Fitting an antibody to a BrnT family toxin

A surface of β-strands bearing valines, leucines and aromatic rings poses a double chemical problem: a binder has to cover greasy side chains while accommodating the polar backbone and charged residues around them. Such is the site on this BrnT family toxin from Alphaproteobacteria, approached here with an antibody Fv. All structures and outcomes are computed, and none rests on a binding measurement.

Target: MDIEFDPAKDVANVAKHGLSLADAAEFDLSTAVVLVDDRFDYRETRYRAFGLVGGEARCLVFAVRGATIRAISYRRAHRKEIRRHGL

Starting antibody: VH: QVQLVQSGAEVRKPGASVTVSCKTSGYTFTDYKIVWVRQAPGQGLEWMGVINPDDGKTYFAQKFKGRVTLTRDTSTSTVFMELSSLRSDDTAIYYCARTQIISGSIYQLTLFDFWGQGTLVTVSS VL: DIVMTQSPLSLPVTPGEAASISCRSSQSVQDSSGAYLLDWYLQKPGQSPQLLIYLLFLRHTGVPHRFSGSGSGTEFTLKISRVEAEDVGVYYCMQSLSPPTFGQGTKVEIK

Predicted structure:
């Protein structure tokens, strides 16, 4: 799976969440629940994925272009968020 | 844990109406839209319409406008599909399925991730 | 309406061999972001449809890696790298750029 990200957003993500967008490669979408991210009026459609990495809950926000995933943010998730979507 | 459980099989005569229910559990009912898809015997899948359970807004395939009504009861997490003026070619299995909102339109619907078990509606004289 | 055309409509396969299913759209199914709003569903005998692939190439939760989706323009492909007995059923593509429409289905069966 091709993953790309903006290096400037990666720096911001590390500062805010303590995780690199490059680490999103460890996140297996086939084991996650994926939702449309409609929390904001984005210029492009975004998706949220909730899943586990090493037993820790994670949330990946991404966009799709052709057959490529663009990682936008990557953070630890709250248990409440995971339960809300049937996990 | 996510489940969509539909009401049982129905037999009707032409010209009658039928209502099929779809009770959801295991997730927040108002966070996801519900679509209806039917399948005539030996045929493929045909999308019928969608309801947003949060506000009750609906959108229907052109073929079914005027004959299909979708409603919901948020207190029981249940969606209802009514099909009126039944014809023999309405004989089909009717499915409900959960879907996502895609920005820009109620009908840009992807990720039908959980489906009900289907309800056979038979229309015969 | 966007017409989805599948081929072949019937696909007998030998277990362990690869299978490939084609789907063509009558017009673009790309949104303004460049994503293909193209899903694949499997309906096993006697069961409800189940989601396999969404957004062209993303596997739904729990779907084995032997399933892959690809394509560009108006032509899309679902591949099964090594068919297993449990993979029999009817495969449907669906576009959702406009009101959803399904292809006619491709019946995969073991020889």
């Amino acid at each position: 799976m091709d993953i790309e990200f903006d290096p400037a957003k990666d720096v911001a993500n590390v500062a805010k969440h303590g995780l690199s967008l490059a680490d999103a490669a460890e996140f297996d979408l086939s084991t996650a629940v994926v939702l449309v991210d409609d929390r904001f009026d984005y210029r492009e459609t975004r998706y949220r994925a909730f899943g586990l990495v090493g037993g820790e809950a994670r949330c990946l926000v991404f966009a799709v272009r052709g057959a490529t995933i663009r990682a936008i943010s990557y953070r630890r998730a709250h248990r409440k968020e995971i339960r809300r979507h049937g996990l | 844990q996510v489940q969509l459980v539909q009401s049982g099989a129905e037999v009707r005569k032409p010209g009658a109406s039928v209502t099929v229910s779809c009770k959801t559990s295991g997730y927040t009912f108002t966070d996801y839209k519900i679509v209806w898809v039917r399948q005539a015997p030996g045929q493929g899948l045909e999308w019928m319409g969608v309801i947003n359970p949060d506000d009750g807004k609906t959108y229907f395939a052109q073929k079914f406008k005027g004959r299909v009504t979708l409603t919901r009861d948020t207190s029981t997490s249940t969606v209802f599909m009514e099909l009126s003026s039944l014809r023999s070619d309405d004989t089909a299995i009717y499915y409900c399925a959960r879907t996502q909102i895609i920005s820009g339109s109620i009908y840009q619907l992807t990720l039908f991730d959980f489906w009900g078990q289907g309800t056979l509606v038979t229309v015969s004289s | 309406d966007i017409v989805m055309t599948q081929s072949p409509l019937s696909l007998p396969v030998t277990p362990g061999e690869a299978a490939s299913i084609s789907c063509r759209s009558s017009q673009s199914v790309q949104d303004s972001s460049g994503a293909y709003l193209l899903d694949w569903y499997l309906q096993k005998p006697g069961q409800s449809p189940q989601l396999l692939i969404y957004l062209l190439f993303l596997r739904h939760t729990g779907v084995p890696h032997r399933f892959s989706g690809s394509g560009s323009g108006t032509e899309f492909t679902l591949k099964i790298s090594r068919v297993e007995a449990e993979d029999v059923g009817v495969y449907y593509c669906m576009q959702s750029l406009s009101p959803p429409t399904f292809g006619q289905g491709t019946k995969v069966e073991i020889k």

H: and L: mark the antibody's heavy and light chains, and unprefixed residues belong to the target. Numbering runs sequentially along each chain. Every design is made from, and compared with, the template, meaning the best design so far.

What does L:Y54R do to a framework position whose tyrosine lies against target V34? The design ranks lower. Arginine still touches V34 and adds a hydrogen bond to the L29 backbone, but among other shifts, H:Q100 loses its hold on L35 and V36. The new bond apparently does not repay the disturbance.

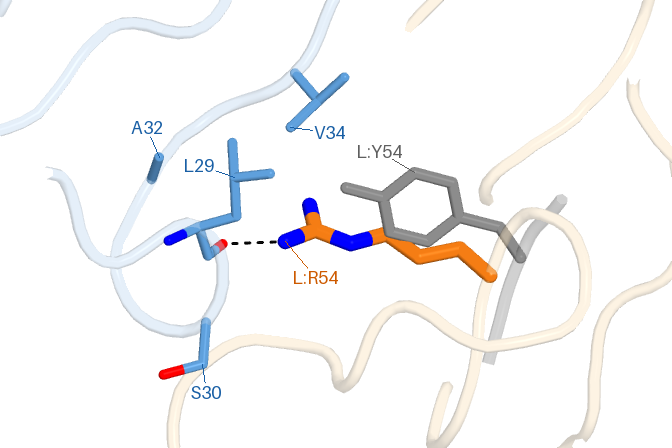
L:Y54R near target L29 and V34, with the old side chain gray, the new one orange and target residues blue. Throughout, dashed lines are the polar contacts of just the one model drawn; only those that persist from model to model count as bonds in the text.

How does H:Q100R + L:R59Q fare? In CDR-H3, the glutamine contacts L35 and V36 and hydrogen-bonds to the V36 backbone, while the CDR-L2 arginine only grazes L29 and S30. The pair is predicted to be damaging. H:R100 moves to V33, and L:Q59 remains marginal. The lost backbone bond is a plausible cause, though the swaps are not separated here.

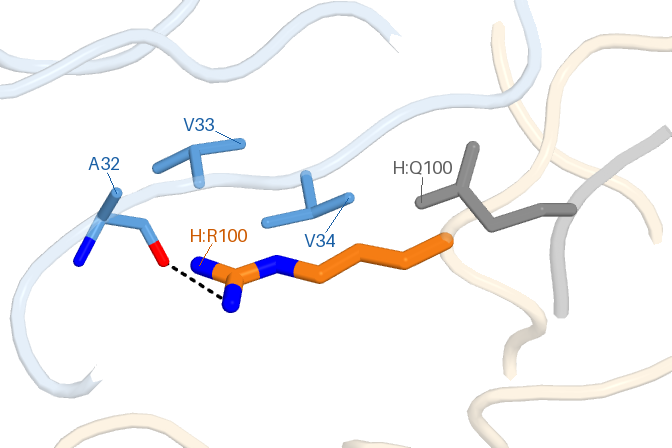
H:Q100R near target A32, V33 and V34, with the old binder laid onto the new pose.

What about L:R59L alone, replacing that same arginine at the fringe of L29 and S30? It ranks higher and becomes the template. Leucine settles against S30, L:L58 reaches L29, and L:H65 hydrogen-bonds to D28 and S30. A compact nonpolar side chain may let this edge of the antibody sit closer.

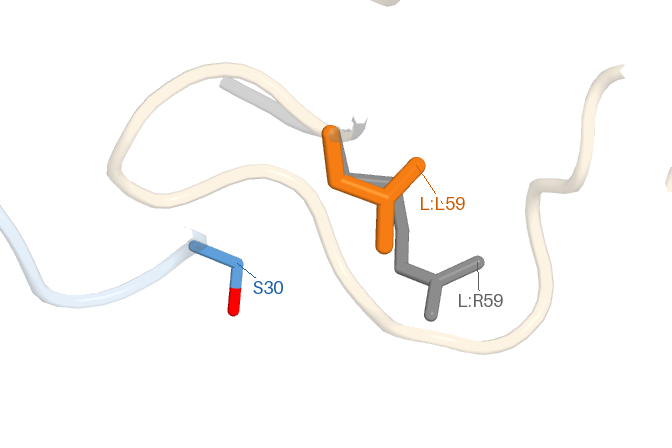
L:R59L beside target S30.

In CDR-L1, a small alanine rests on V64, so what follows from L:A35W? The design ranks far lower. No reliable pose emerges, so its contacts cannot be read. Most likely the bulky indole ring cannot fit where a methyl group did.

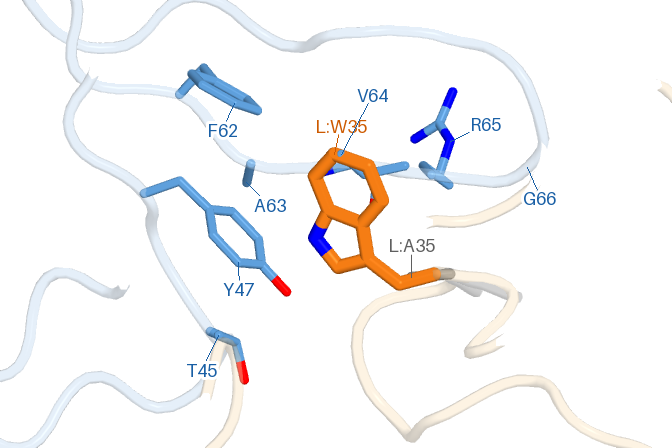
L:A35W laid onto the earlier design's pose, among target Y47, F62, V64 and G66.

How does H:I102E affect the CDR-H3 position that leans on T45? The prediction is that it is damaging. Glutamate forms a salt bridge with R48 but also lies close to the acidic D37 and D38, and H:Q100 lets go of V36. Repulsion and the lost backbone bond probably outweigh the new ion pair.

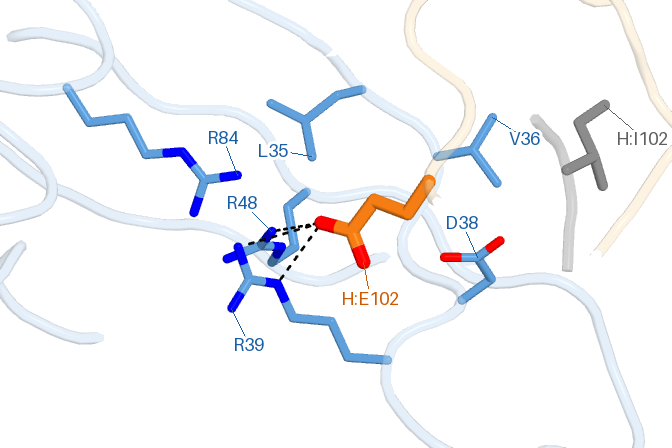
H:I102E near target D38 and R48, with the old binder laid onto the new pose.

What happens with L:Y54F + L:F57V, given that the tyrosine covers V34 and the CDR-L2 phenylalanine spans V64, A67, T68 and I69? This design ranks far below the template. L:F54 keeps V34, but L:V57 reaches only A67, and neighboring L:L56 and L:L58 lose contacts. The shrunken cover at L:57 is the likelier culprit, although the missing tyrosine hydroxyl could also matter.

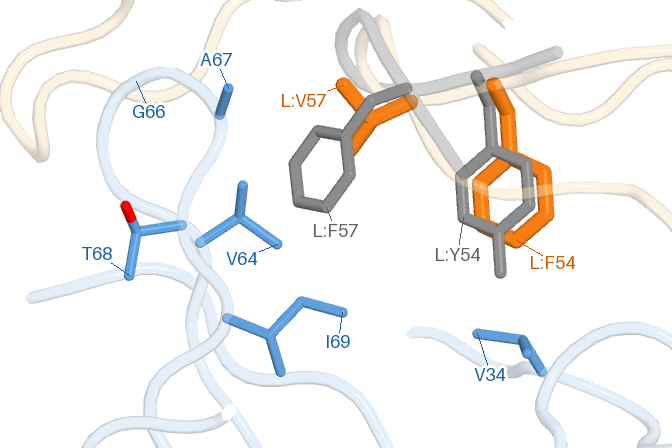
L:Y54F + L:F57V with target V34, V64, A67, T68 and I69.

Where does L:Y54N, which puts a short amide in place of the ring on V34, leave the design? It ranks lower. Asparagine leaves V34 and merely brushes Y47, while L:L58 slips off L29. The side chain seems too short and polar to cover the valine.

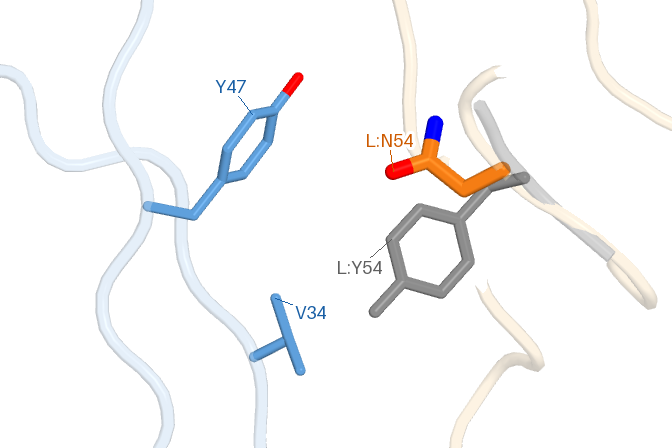
L:Y54N with target V34 and Y47.

What comes of L:Y54S + L:L58M, changing both the tyrosine on V34 and the leucine on L29, F62 and I69? Together they are predicted to be damaging. Serine makes no lasting contact, and methionine picks up V34 but gives up I69. Methionine may be partly filling the tyrosine's vacancy, but its own effect is unknown.

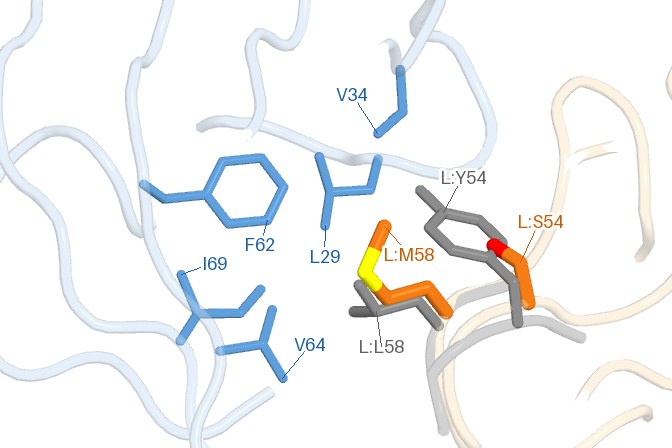
L:Y54S + L:L58M with target L29, V34, F62 and I69.

How does H:L111I + L:F57I compare, when the CDR-H3 leucine scarcely reaches V34 and the phenylalanine covers V64, A67, T68 and I69? The template ranks higher than this design. H:I111 only skims Y47, and L:I57 retains A67 and T68 but loses V64 and I69. As with valine, a smaller side chain at L:57 uncovers hydrophobic surface, which may explain the drop, though neither swap is isolated.

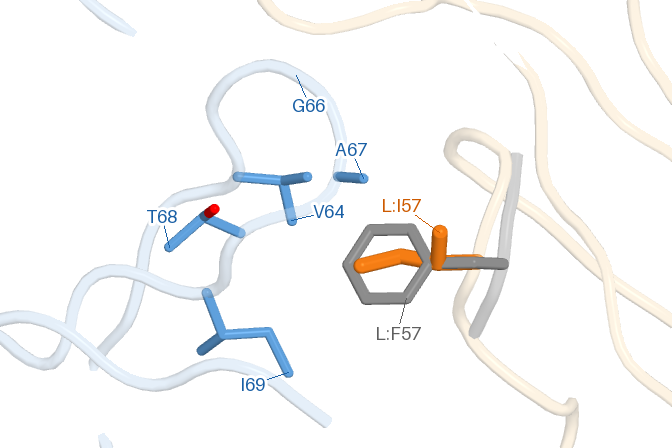
L:F57I with target V64, A67, T68 and I69.

What does H:Q100R do by itself? In the current template, the glutamine lies on L35 and V36 and hydrogen-bonds to the backbone of V34 and V36. The swap is predicted to be damaging. Arginine keeps only a touch on V36. An amide can both donate and accept hydrogen bonds along a strand, a pairing that the longer, donor-only arginine presumably cannot reproduce.

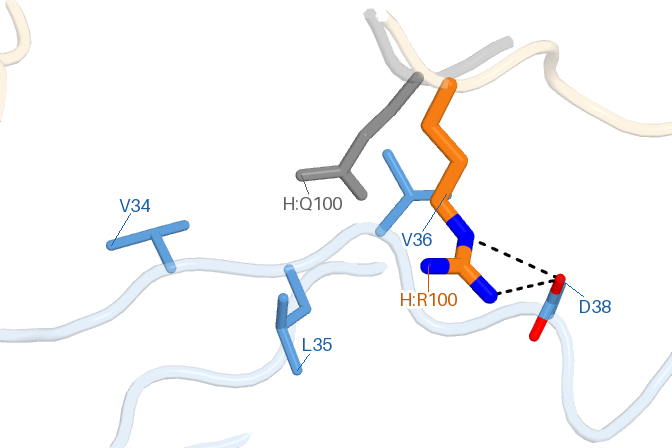
H:Q100R beside target V34, L35 and V36.

And H:L111M, at the leucine that is just in reach of V34? This swap is predicted to be advantageous and is carried into the template. Methionine now rests properly on V34. Its longer, unbranched chain probably closes a gap that the branched leucine and isoleucine leave open.

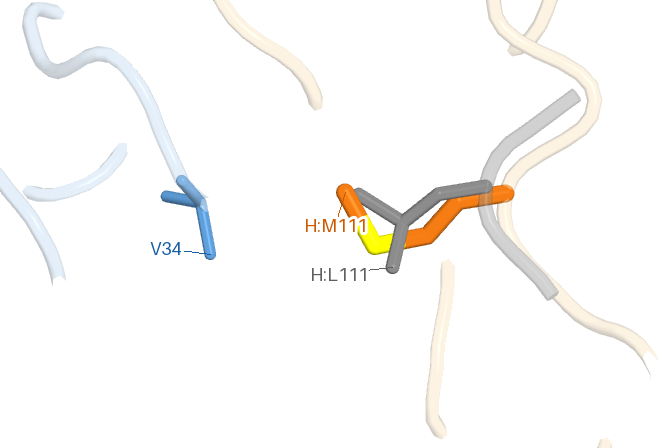
H:L111M beside target V34.

What is the effect of H:Q100G + H:I102T, replacing the glutamine bonded to the V36 backbone and the isoleucine on T45? The design ranks lower. Neither new residue holds a steady contact, and L:H65 loses its bond to D28. Both side chains seem too small to reach the target, though their shares of the loss are unknown.

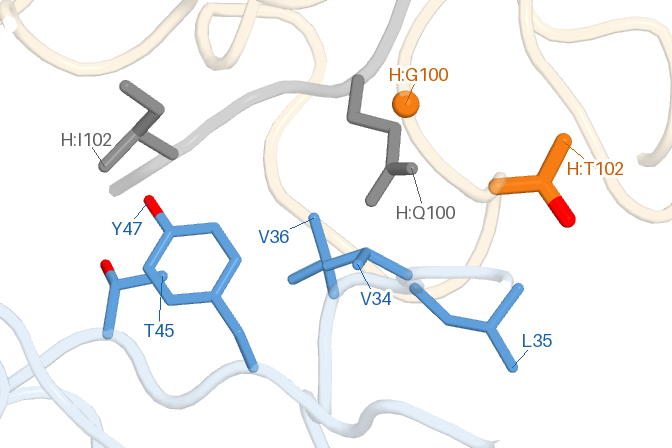
H:Q100G + H:I102T with target L35, V36 and T45.

How about H:I102H + L:T61R, where the isoleucine touches T45 and the CDR-L2 threonine hydrogen-bonds to the A32 backbone? The pair ranks higher, and both swaps join the template. H:H102 lies against T45 and Y47, bonding to T45 through backbone and to Y47 as well. L:R61 stretches along T31, A32 and V33 and bonds to the T31 backbone. L:L55 loses V64, but the broader mix of packing and hydrogen bonding appears to compensate. Either swap, or both, could be responsible.

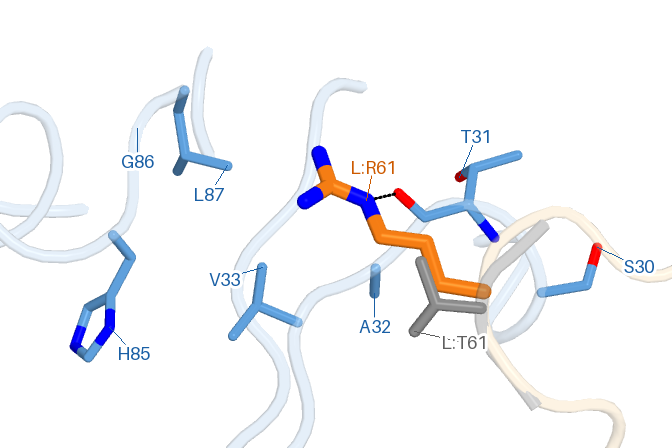
L:T61R with target T31, A32 and V33.

What changes with H:I101E, at a CDR-H3 isoleucine that hardly meets V36? It is predicted to be tolerated, ranking about level, and the template stays. Glutamate is just as peripheral, so its charge probably has little to act on.

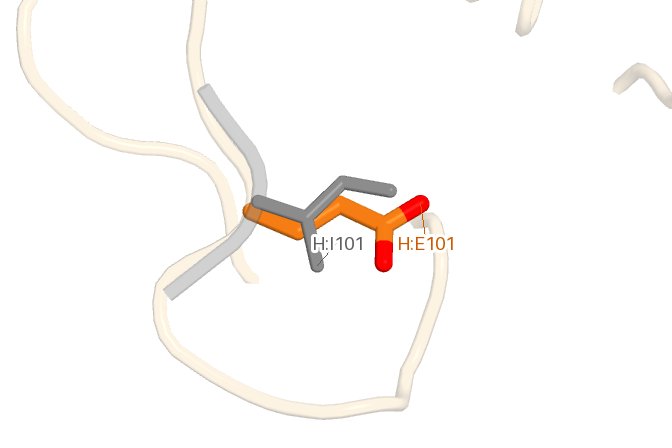
H:I101E, with no target residue close enough to be drawn.

How does H:D31E play out in CDR-H1, where aspartate forms a salt bridge with R84? The ranking is essentially unchanged, and the aspartate is retained. Glutamate makes the same bridge, suggesting that either length of acid can reach the flexible arginine.

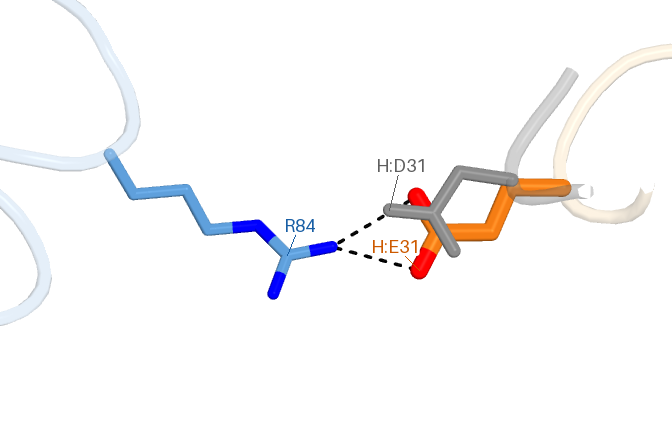
H:D31E with target R84.

The best design carries L:R59L + H:L111M + H:I102H + L:T61R. It ranks far higher than the start, and its interface is predicted with confidence.

Final antibody: VH: QVQLVQSGAEVRKPGASVTVSCKTSGYTFTDYKIVWVRQAPGQGLEWMGVINPDDGKTYFAQKFKGRVTLTRDTSTSTVFMELSSLRSDDTAIYYCARTQIHSGSIYQLTMFDFWGQGTLVTVSS VL: DIVMTQSPLSLPVTPGEAASISCRSSQSVQDSSGAYLLDWYLQKPGQSPQLLIYLLFLLHRGVPHRFSGSGSGTEFTLKISRVEAEDVGVYYCMQSLSPPTFGQGTKVEIK

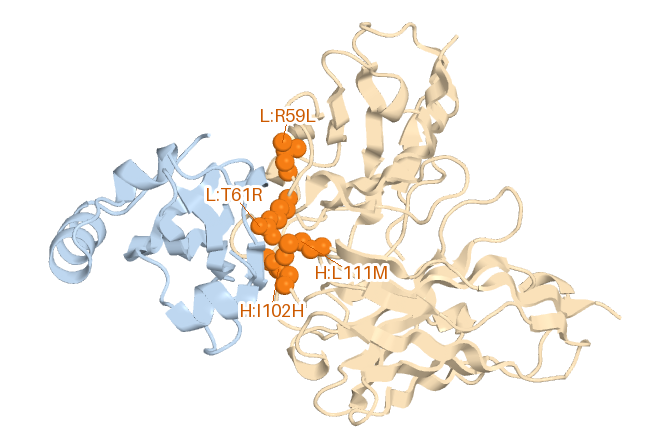
The final complex, with the target pale blue, the binder pale orange and side chains that differ from the start as orange spheres.

The predictions favor a binder that covers the target's hydrophobic strands and hydrogen-bonds to the backbone alongside. V34 is best served by tyrosine at L:54 and methionine at H:111. The patch around F62, V64 and I69 suits phenylalanine at L:57 and leucine at L:58, with a small residue at L:35. Glutamine at H:100 supplies the amide for the V34 and V36 backbone. Around the rim, the predictions favor leucine at L:59 against S30, an acid at H:31 facing R84, and, judged only as a pair, histidine at H:102 by T45 and Y47 with arginine at L:61 along T31 to V33.

They disfavor great bulk at L:35, an acid near D37 and D38, and replacing L:Y54 or H:Q100. Both designs with a smaller residue at L:57 also rank lower. Here, a new hydrogen bond or salt bridge is not expected to help when it displaces the central contacts.